# A minibinder against a Psychroflexus RES family NAD+ phosphorylase

The binder covers a patchwork of short helices, strands and loops on a RES family NAD+ phosphorylase from Psychroflexus, a surface where charged and polar side chains lie among small hydrophobic patches. The binder has 71 residues in three helices, and the loop between helices 2 and 3 also meets the target.

Target sequence: MKLYRLSREKYTRDLTGTGAMLNGGRWNSRNKYALYTAENISLAKLEVAVHLDFDLIPEDYYLIEIEMPDDATLQIIDSAQLLANWDSIPHSESTQRIGDEFLDSQEFLALKVPSAIVKQEFNYILNPIHTSYSKVKVTAIESFQFDHRLFKR

Starting binder: HRSSRRFRRRLRRLRRRLRRLLRRARRSSSSSSELEFELDFLLDALLSQAGNFDLESAEEMLREIEARIDQ

Here is the predicted structure of the unmutated complex.
Amino acid sequence: MKLYRLSREKYTRDLTGTGAMLNGGRWNSRNKYALYTAENISLAKLEVAVHLDFDLIPEDYYLIEIEMPDDATLQIIDSAQLLANWDSIPHSESTQRIGDEFLDSQEFLALKVPSAIVKQEFNYILNPIHTSYSKVKVTAIESFQFDHRLFKR
Amino acid sequence: HRSSRRFRRRLRRLRRRLRRLLRRARRSSSSSSELEFELDFLLDALLSQAGNFDLESAEEMLREIEARIDQ
Repeated sequence: MKLYRLSREKYTRDLTGTGAMLNGGRWNSRNKYALYTAENISLAKLEVAVHLDFDLIPEDYYLIEIEMPDDATLQIIDSAQLLANWDSIPHSESTQRIGDEFLDSQEFLALKVPSAIVKQEFNYILNPIHTSYSKVKVTAIESFQFDHRLFKR
Repeated sequence: HRSSRRFRRRLRRLRRRLRRLLRRARRSSSSSSELEFELDFLLDALLSQAGNFDLESAEEMLREIEARIDQ
């Protein structure tokens, strides 16, 4: 299946999940490798566009297409399993605990979770230390520019 | 809406701080290449993770890195 993320040119082929490891995120604590992806191109772009001012968007921004094997093991989180504030911005610790358990178990290649931005759509958090991770590949890299109208008030 | 605007302002401030520290690390003869790599990767993570980015963790980490730079 195809998944999508955005990055600067230097990191277009980096699947290590080092950024999430260095900093943590909604679905992982600091010091745990994780790769954040979106299920479609529009979601990947929208999740960035709602949080960044246009003048902060780098000129070297790239859309990355990632292939995950069709037989990938998924842990699926229904929104009913989440606390009412799971989608808060900034994020809560409750979603980090769920993600940390997923990562530590190494039972699943990916965690399928609702997007905090488009709750009917999904983010896939990939586990770089899972035994099947070698089957995850970058399949396309495309430079792009946001339409500046996305950033008008 | 108000939490989203506050988040965007914090993210913008953090990005500026990251860029300043990265320039400082590149100029310092005593800085390790590891610190420069960490700062550059955090800049990418901030942009690619956006609303999923852990601002509090990043702010703490930058204080730690700033104390280490030039040591």

At the outset, binder helix 1 lies against the target's His51, Asp53 and Leu56. Helix 2 runs past target Arg8, Tyr11 and Leu22, the loop reaches target Arg26 and Tyr36, and helix 3 meets target Asn23 and Arg30. All structures here, and every gain, loss or tie, are computed rather than measured.

## The loop and its flanking helices

With G51T, the binder's predicted grip on the target tightens. Binder Gly51 offers only a backbone hydrogen bond to target Arg26. Threonine keeps it, adds hydrogen bonds to the target's Glu47 backbone and His51, and rests against target Glu47 and Ile117. A small polar side chain seems to fill space that glycine leaves empty. This becomes the working design.

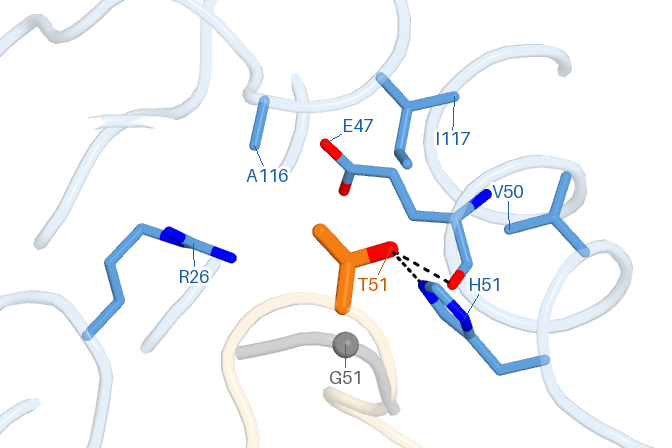
G51T near target Arg26, Glu47, His51 and Ile117, with the old side chain gray, the new one orange and target residues blue. Dashes in these pictures mark polar contacts in a single prediction; only those that persist from model to model count as bonds in the text.

With N52Y, the computed affinity falls sharply. In the binder's loop, Asn52 bonds to target Arg26 through both backbone and side chain. Tyrosine keeps the backbone link but trades the other for hydrogen bonds to target Glu47 and Asn123. The compact amide probably suits this spot better than a long ring, so Asn52 stays.

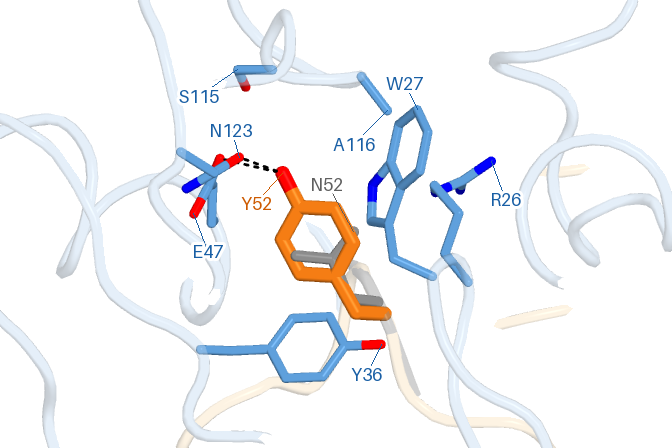
N52Y among target Arg26, Tyr36, Glu47 and Asn123.

On this prediction, R15K/D54E would make binding weaker. In helix 1, Lys15 keeps arginine's contact with target Leu56 and bonds to its backbone. In the loop, Glu54 holds on to target Asn23 and His91 but loses aspartate's hydrogen bond to target Gln96. The longer acid may fit less well, though either swap could be responsible, and neither is kept.

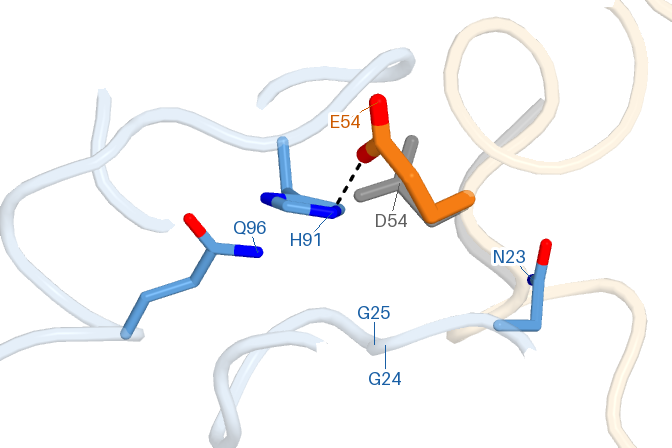
D54E beside target Asn23, His91 and Gln96.

L42N/A50N is expected to leave a far weaker binder, and is dropped. Beforehand, binder Leu42 touches target Asn23, and binder Ala50 sits against target Val48 and His51. The variant cannot be placed reliably, so a penalty for burying polar amides is only a guess.

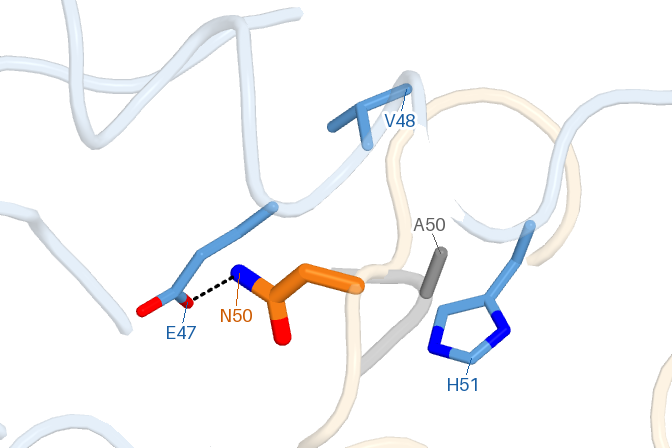
A50N with target Glu47, Val48 and His51.

The modelled grip of the L43V variant neither tightens nor loosens appreciably. Leu43, in binder helix 2, leans on target Arg8, which the shorter valine only grazes. That contact appears to matter little, and the working design keeps leucine.

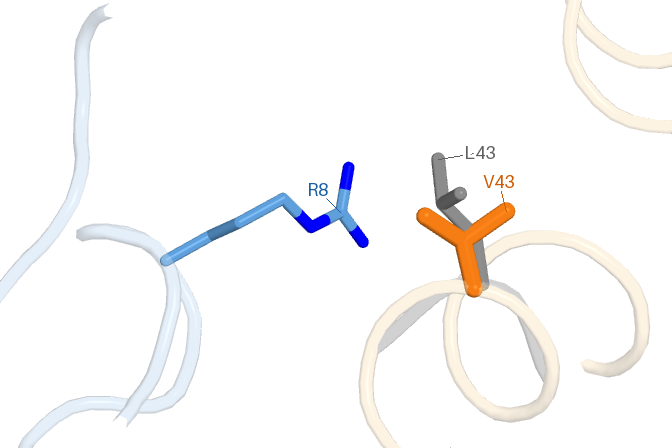
L43V next to target Arg8.

With F53Y, predicted affinity drops steeply. Phe53 in the binder's loop lies against target Asn23, and the tyrosine variant has no dependable bound arrangement. There may be no room or partner for the added hydroxyl, so phenylalanine remains.

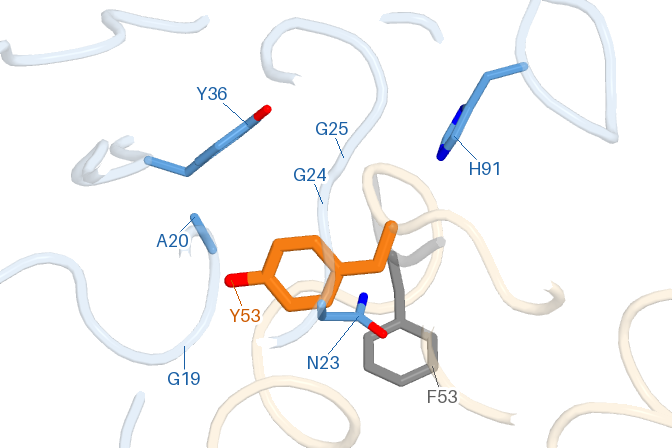
F53Y amid target Gly19, Asn23, Gly24 and Tyr36.

## Around target His51, Tyr36 and Asn23

By this calculation, F7H would make binding about the same. In binder helix 1, histidine preserves phenylalanine's contacts with target His51 and Ile89 and adds a hydrogen bond to the former. Either flat ring apparently serves, and the swap is not carried forward.

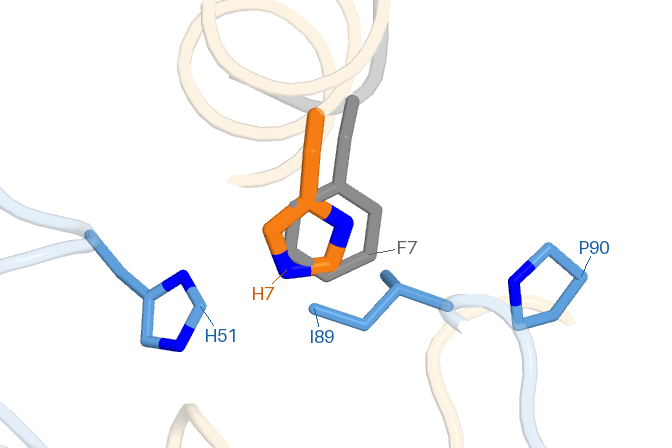
F7H facing target His51, Ile89 and Pro90.

A45V/Q49H leaves a much weaker binder in the prediction. Val45 in helix 2 touches target Gly19 as alanine does, while His49 in the loop keeps glutamine's contact with target Tyr36 and bonds to target Arg5. Farther off, binder Ser57 loses hydrogen bonds to target Asn23 and Arg30. Helix 3 may be unsettled, but neither swap can be singled out, and both are discarded.

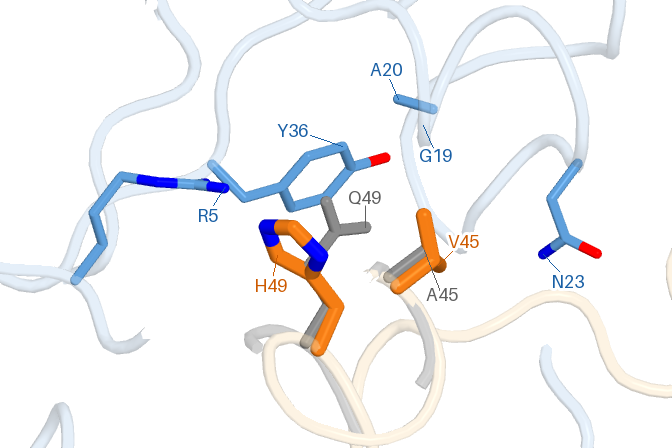
Q49H and A45V with target Arg5, Gly19 and Tyr36.

The computed grip of the T51S variant is essentially unchanged. Serine still hydrogen-bonds to target Glu47 and touches target Ile117, although threonine's bond to target His51 is gone. The shared hydroxyl may count for more than the methyl group. Thr51 stays in the binder.

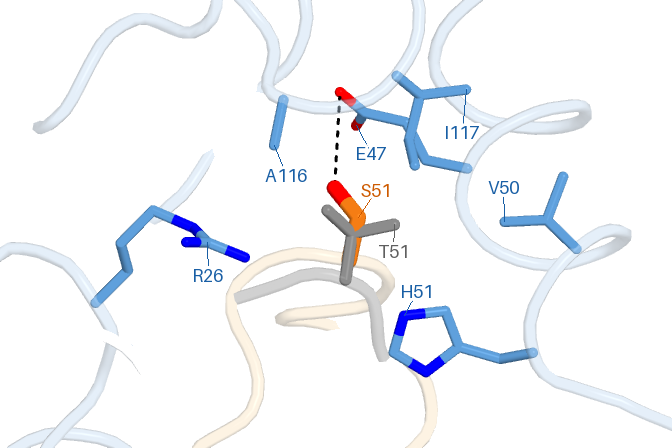
T51S near target Arg26, Glu47, His51 and Ile117.

With A58Q, the expected affinity falls a long way. Ala58 in binder helix 3 comes close enough for its backbone to bond to target Asn23. Glutamine plausibly crowds that approach, though there is no trustworthy model of the complex to confirm it. Alanine is retained.

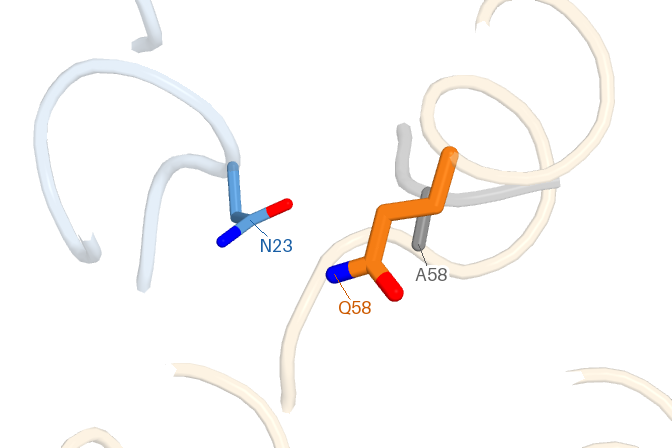
A58Q beside target Asn23.

## Helix 2 and its neighbours

On this prediction, F37E/A50P would make binding stronger. In helix 2, Phe37 gives up its contact with target Thr18, and glutamate merely brushes target Tyr11. In the loop, Pro50 keeps alanine's contacts with target Val48 and His51 and extends to target Leu52, while binder Gln49 gains a hydrogen bond to target Glu47. Proline may stiffen the loop and add nonpolar surface, but the swaps are not tested separately. Both enter the working design.

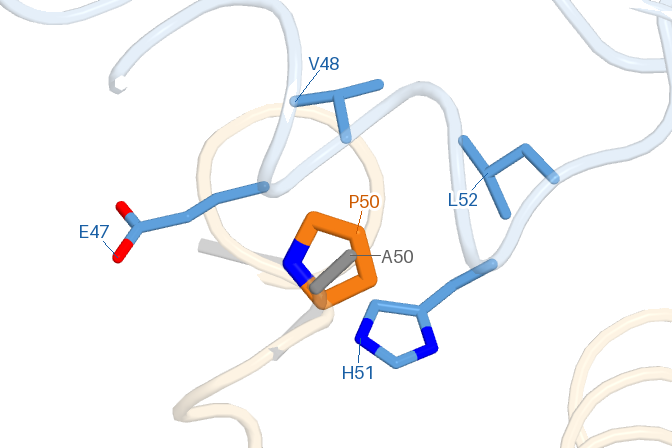
A50P against target Val48, His51 and Leu52.

F41Y/L47S is predicted to leave an about equally good binder. Both sites are in helix 2. Tyr41 covers much the same patch as phenylalanine, including target Tyr11, Thr18 and Leu22, and hydrogen-bonds to target Asp14. Ser47 keeps the backbone bond to target Tyr61 but loses leucine's contacts with target Arg8 and Pro58. A gain may offset a loss, or both may be small. The pair is not adopted.

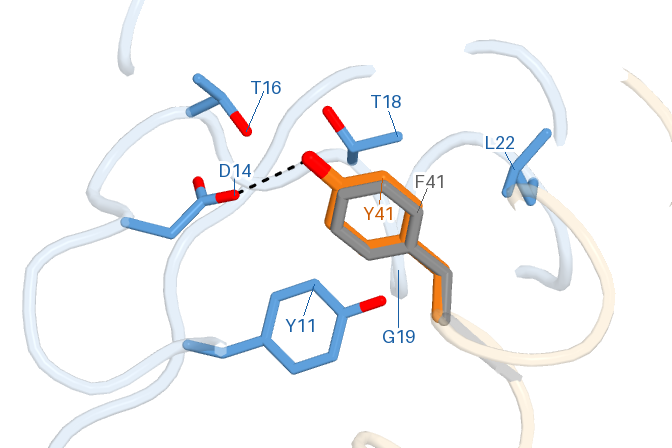
F41Y among target Tyr11, Asp14, Thr18 and Leu22.

The modelled grip of the F7Y variant holds roughly steady. Tyrosine still meets target His51 and Ile89 but no longer target Pro90, suggesting that this last contact is dispensable. The binder keeps Phe7.

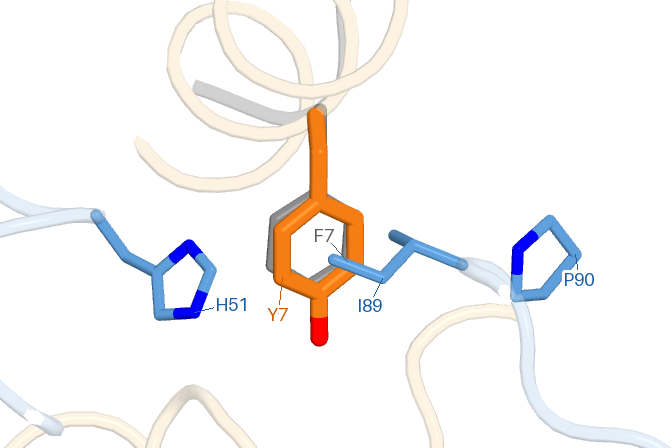
F7Y with target His51, Ile89 and Pro90.

With F7W/S48N, computed affinity falls. Binder Trp7 retains phenylalanine's contacts and adds a hydrogen bond to target His51. At the end of helix 2, Asn48 touches target Leu6 and Ser7 but lacks serine's hydrogen bond to that leucine's backbone. The lost bond is a plausible cause, though so is tryptophan's bulk, and both swaps are set aside.

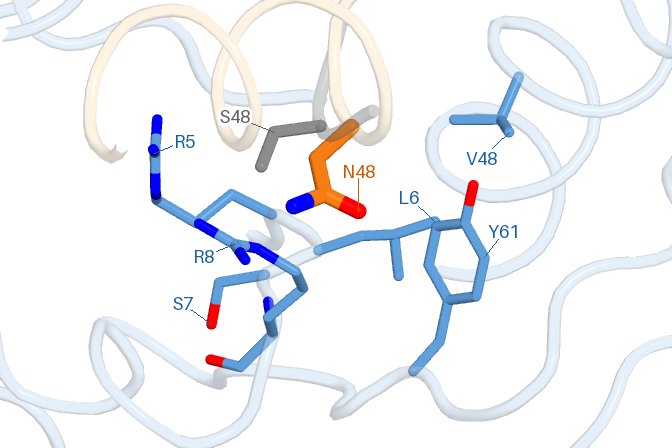
S48N alongside target Arg5, Leu6 and Ser7.

## Contacts along the loop and helix 2

As modelled, T51V would make binding weaker. Valine has nearly threonine's shape and still lies against target Glu47 and Ile117, but its side chain cannot bond to the target's Glu47 backbone or His51. Since serine is tolerated and glycine does worse, the hydroxyl looks like the useful feature. Threonine stays.

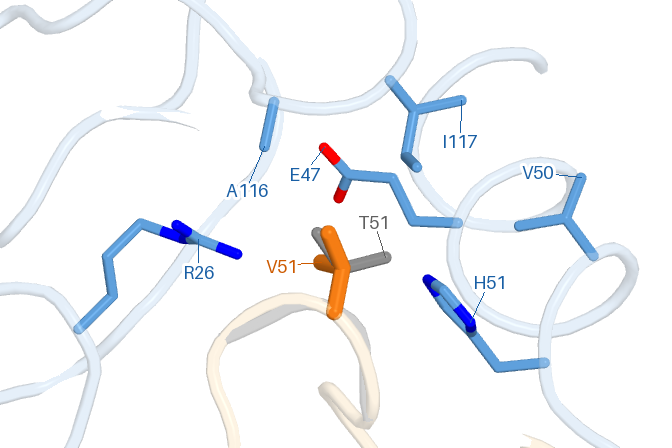
T51V near target Glu47, His51 and Ile117.

D44S/D54A leaves a far weaker binder by this estimate. In the working design, Asp44 forms a salt bridge with target Arg8 and bonds to its backbone, while Asp54 hydrogen-bonds to target His91 and Gln96. Without these carboxylates, no convincing placement emerges. Either or both may be anchors, and both aspartates are retained.

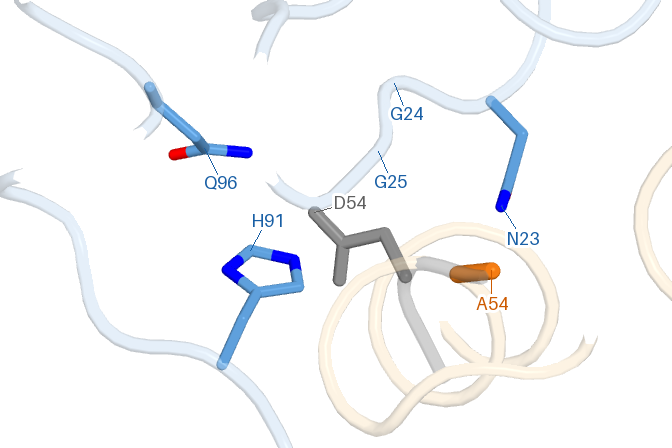
D54A, laid onto the earlier design's pose, with target Asn23, His91 and Gln96.

The predicted grip of the L47W variant loosens. Tryptophan leaves target Arg8, keeps target Pro58 and spreads over target Leu52, Leu56 and Tyr61. Meanwhile binder Arg15 loses its hold on target Leu56, and binder Asp40 its backbone bond to target Arg8. The large ring seems to gain surface at its neighbours' expense, so leucine remains.

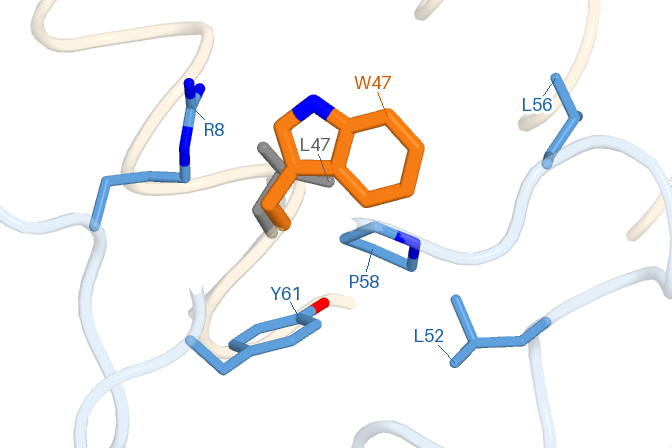
L47W among target Arg8, Leu52, Leu56, Pro58 and Tyr61.

With E37R, expected affinity stays about where it was. Glutamate skims target Tyr11, and arginine scarcely reaches target Thr18. Such indifference to charge reversal suggests a peripheral position on helix 2, and the binder keeps Glu37.

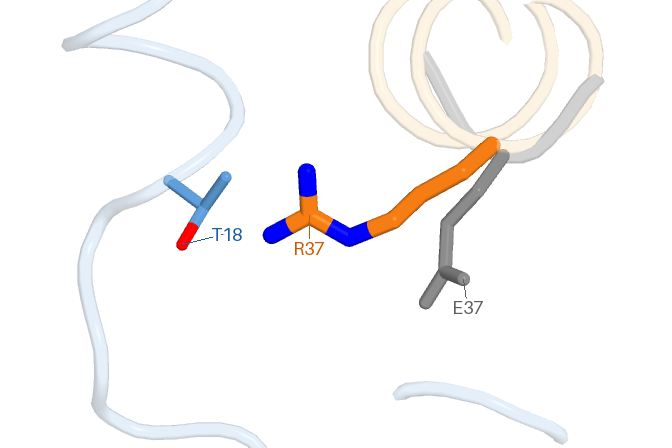
E37R near target Thr18.

On this prediction, E38A/A45V would make little difference to binding. In helix 2, Ala38 largely gives up glutamate's contact with target Leu22, and Val45 meets target Gly19 as alanine does. This hints that Q49H drives the earlier loss with A45V/Q49H, although the backgrounds differ. Neither swap is kept.

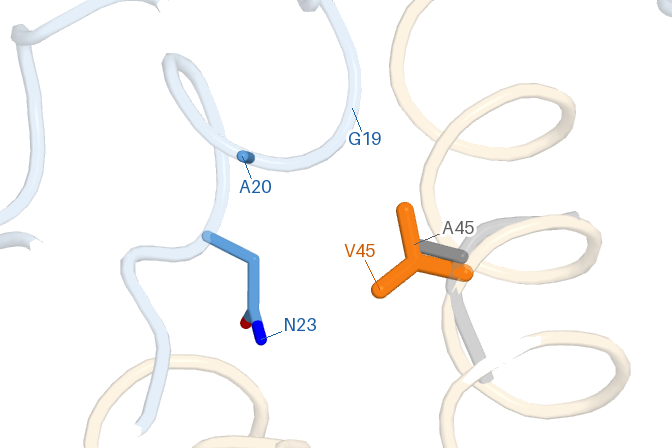
A45V beside target Gly19, Ala20 and Asn23.

## The whole interface

The best design overall carries F37E/A50P/G51T. It is predicted to bind far better than the starting binder, with a confidently modelled interface.

Final binder: HRSSRRFRRRLRRLRRRLRRLLRRARRSSSSSSELEEELDFLLDALLSQPTNFDLESAEEMLREIEARIDQ

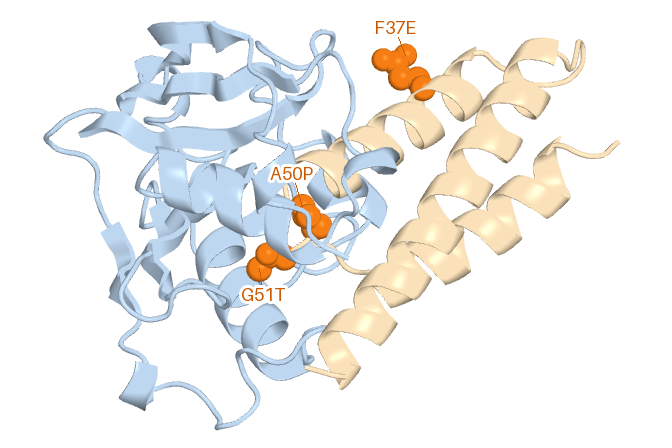
The final complex, with the target pale blue, the binder pale orange and the F37E/A50P/G51T side chains as orange spheres.

The predictions favor a closely fitted binder loop. Position 51 wants a small hydroxyl-bearing side chain, threonine or serine, facing target Glu47. Binder Pro50 suits the patch at target Val48 and Leu52, though its gain comes jointly with F37E. The favored loop also keeps Asn52 against target Arg26, Phe53 against target Asn23, and Asp54 toward target His91 and Gln96.

On the binder's helices, the models pair acidic Asp40 and Asp44 with target Arg8, and favor keeping serine at 48 and alanine at 58. Position 40 is untested, and the evidence for 44, 48 and 54 comes from paired swaps. Binder position 7 accepts phenylalanine, histidine or tyrosine, 37 takes either charge, and 43 tolerates valine.

The predictions argue against tyrosine at binder position 52 or 53, tryptophan at 47, glutamine at 58, glycine or valine at 51, and asparagines together at 42 and 50. On this surface, they generally favor compact side chains that preserve the existing hydrogen bonds over larger ones that reach for new contacts.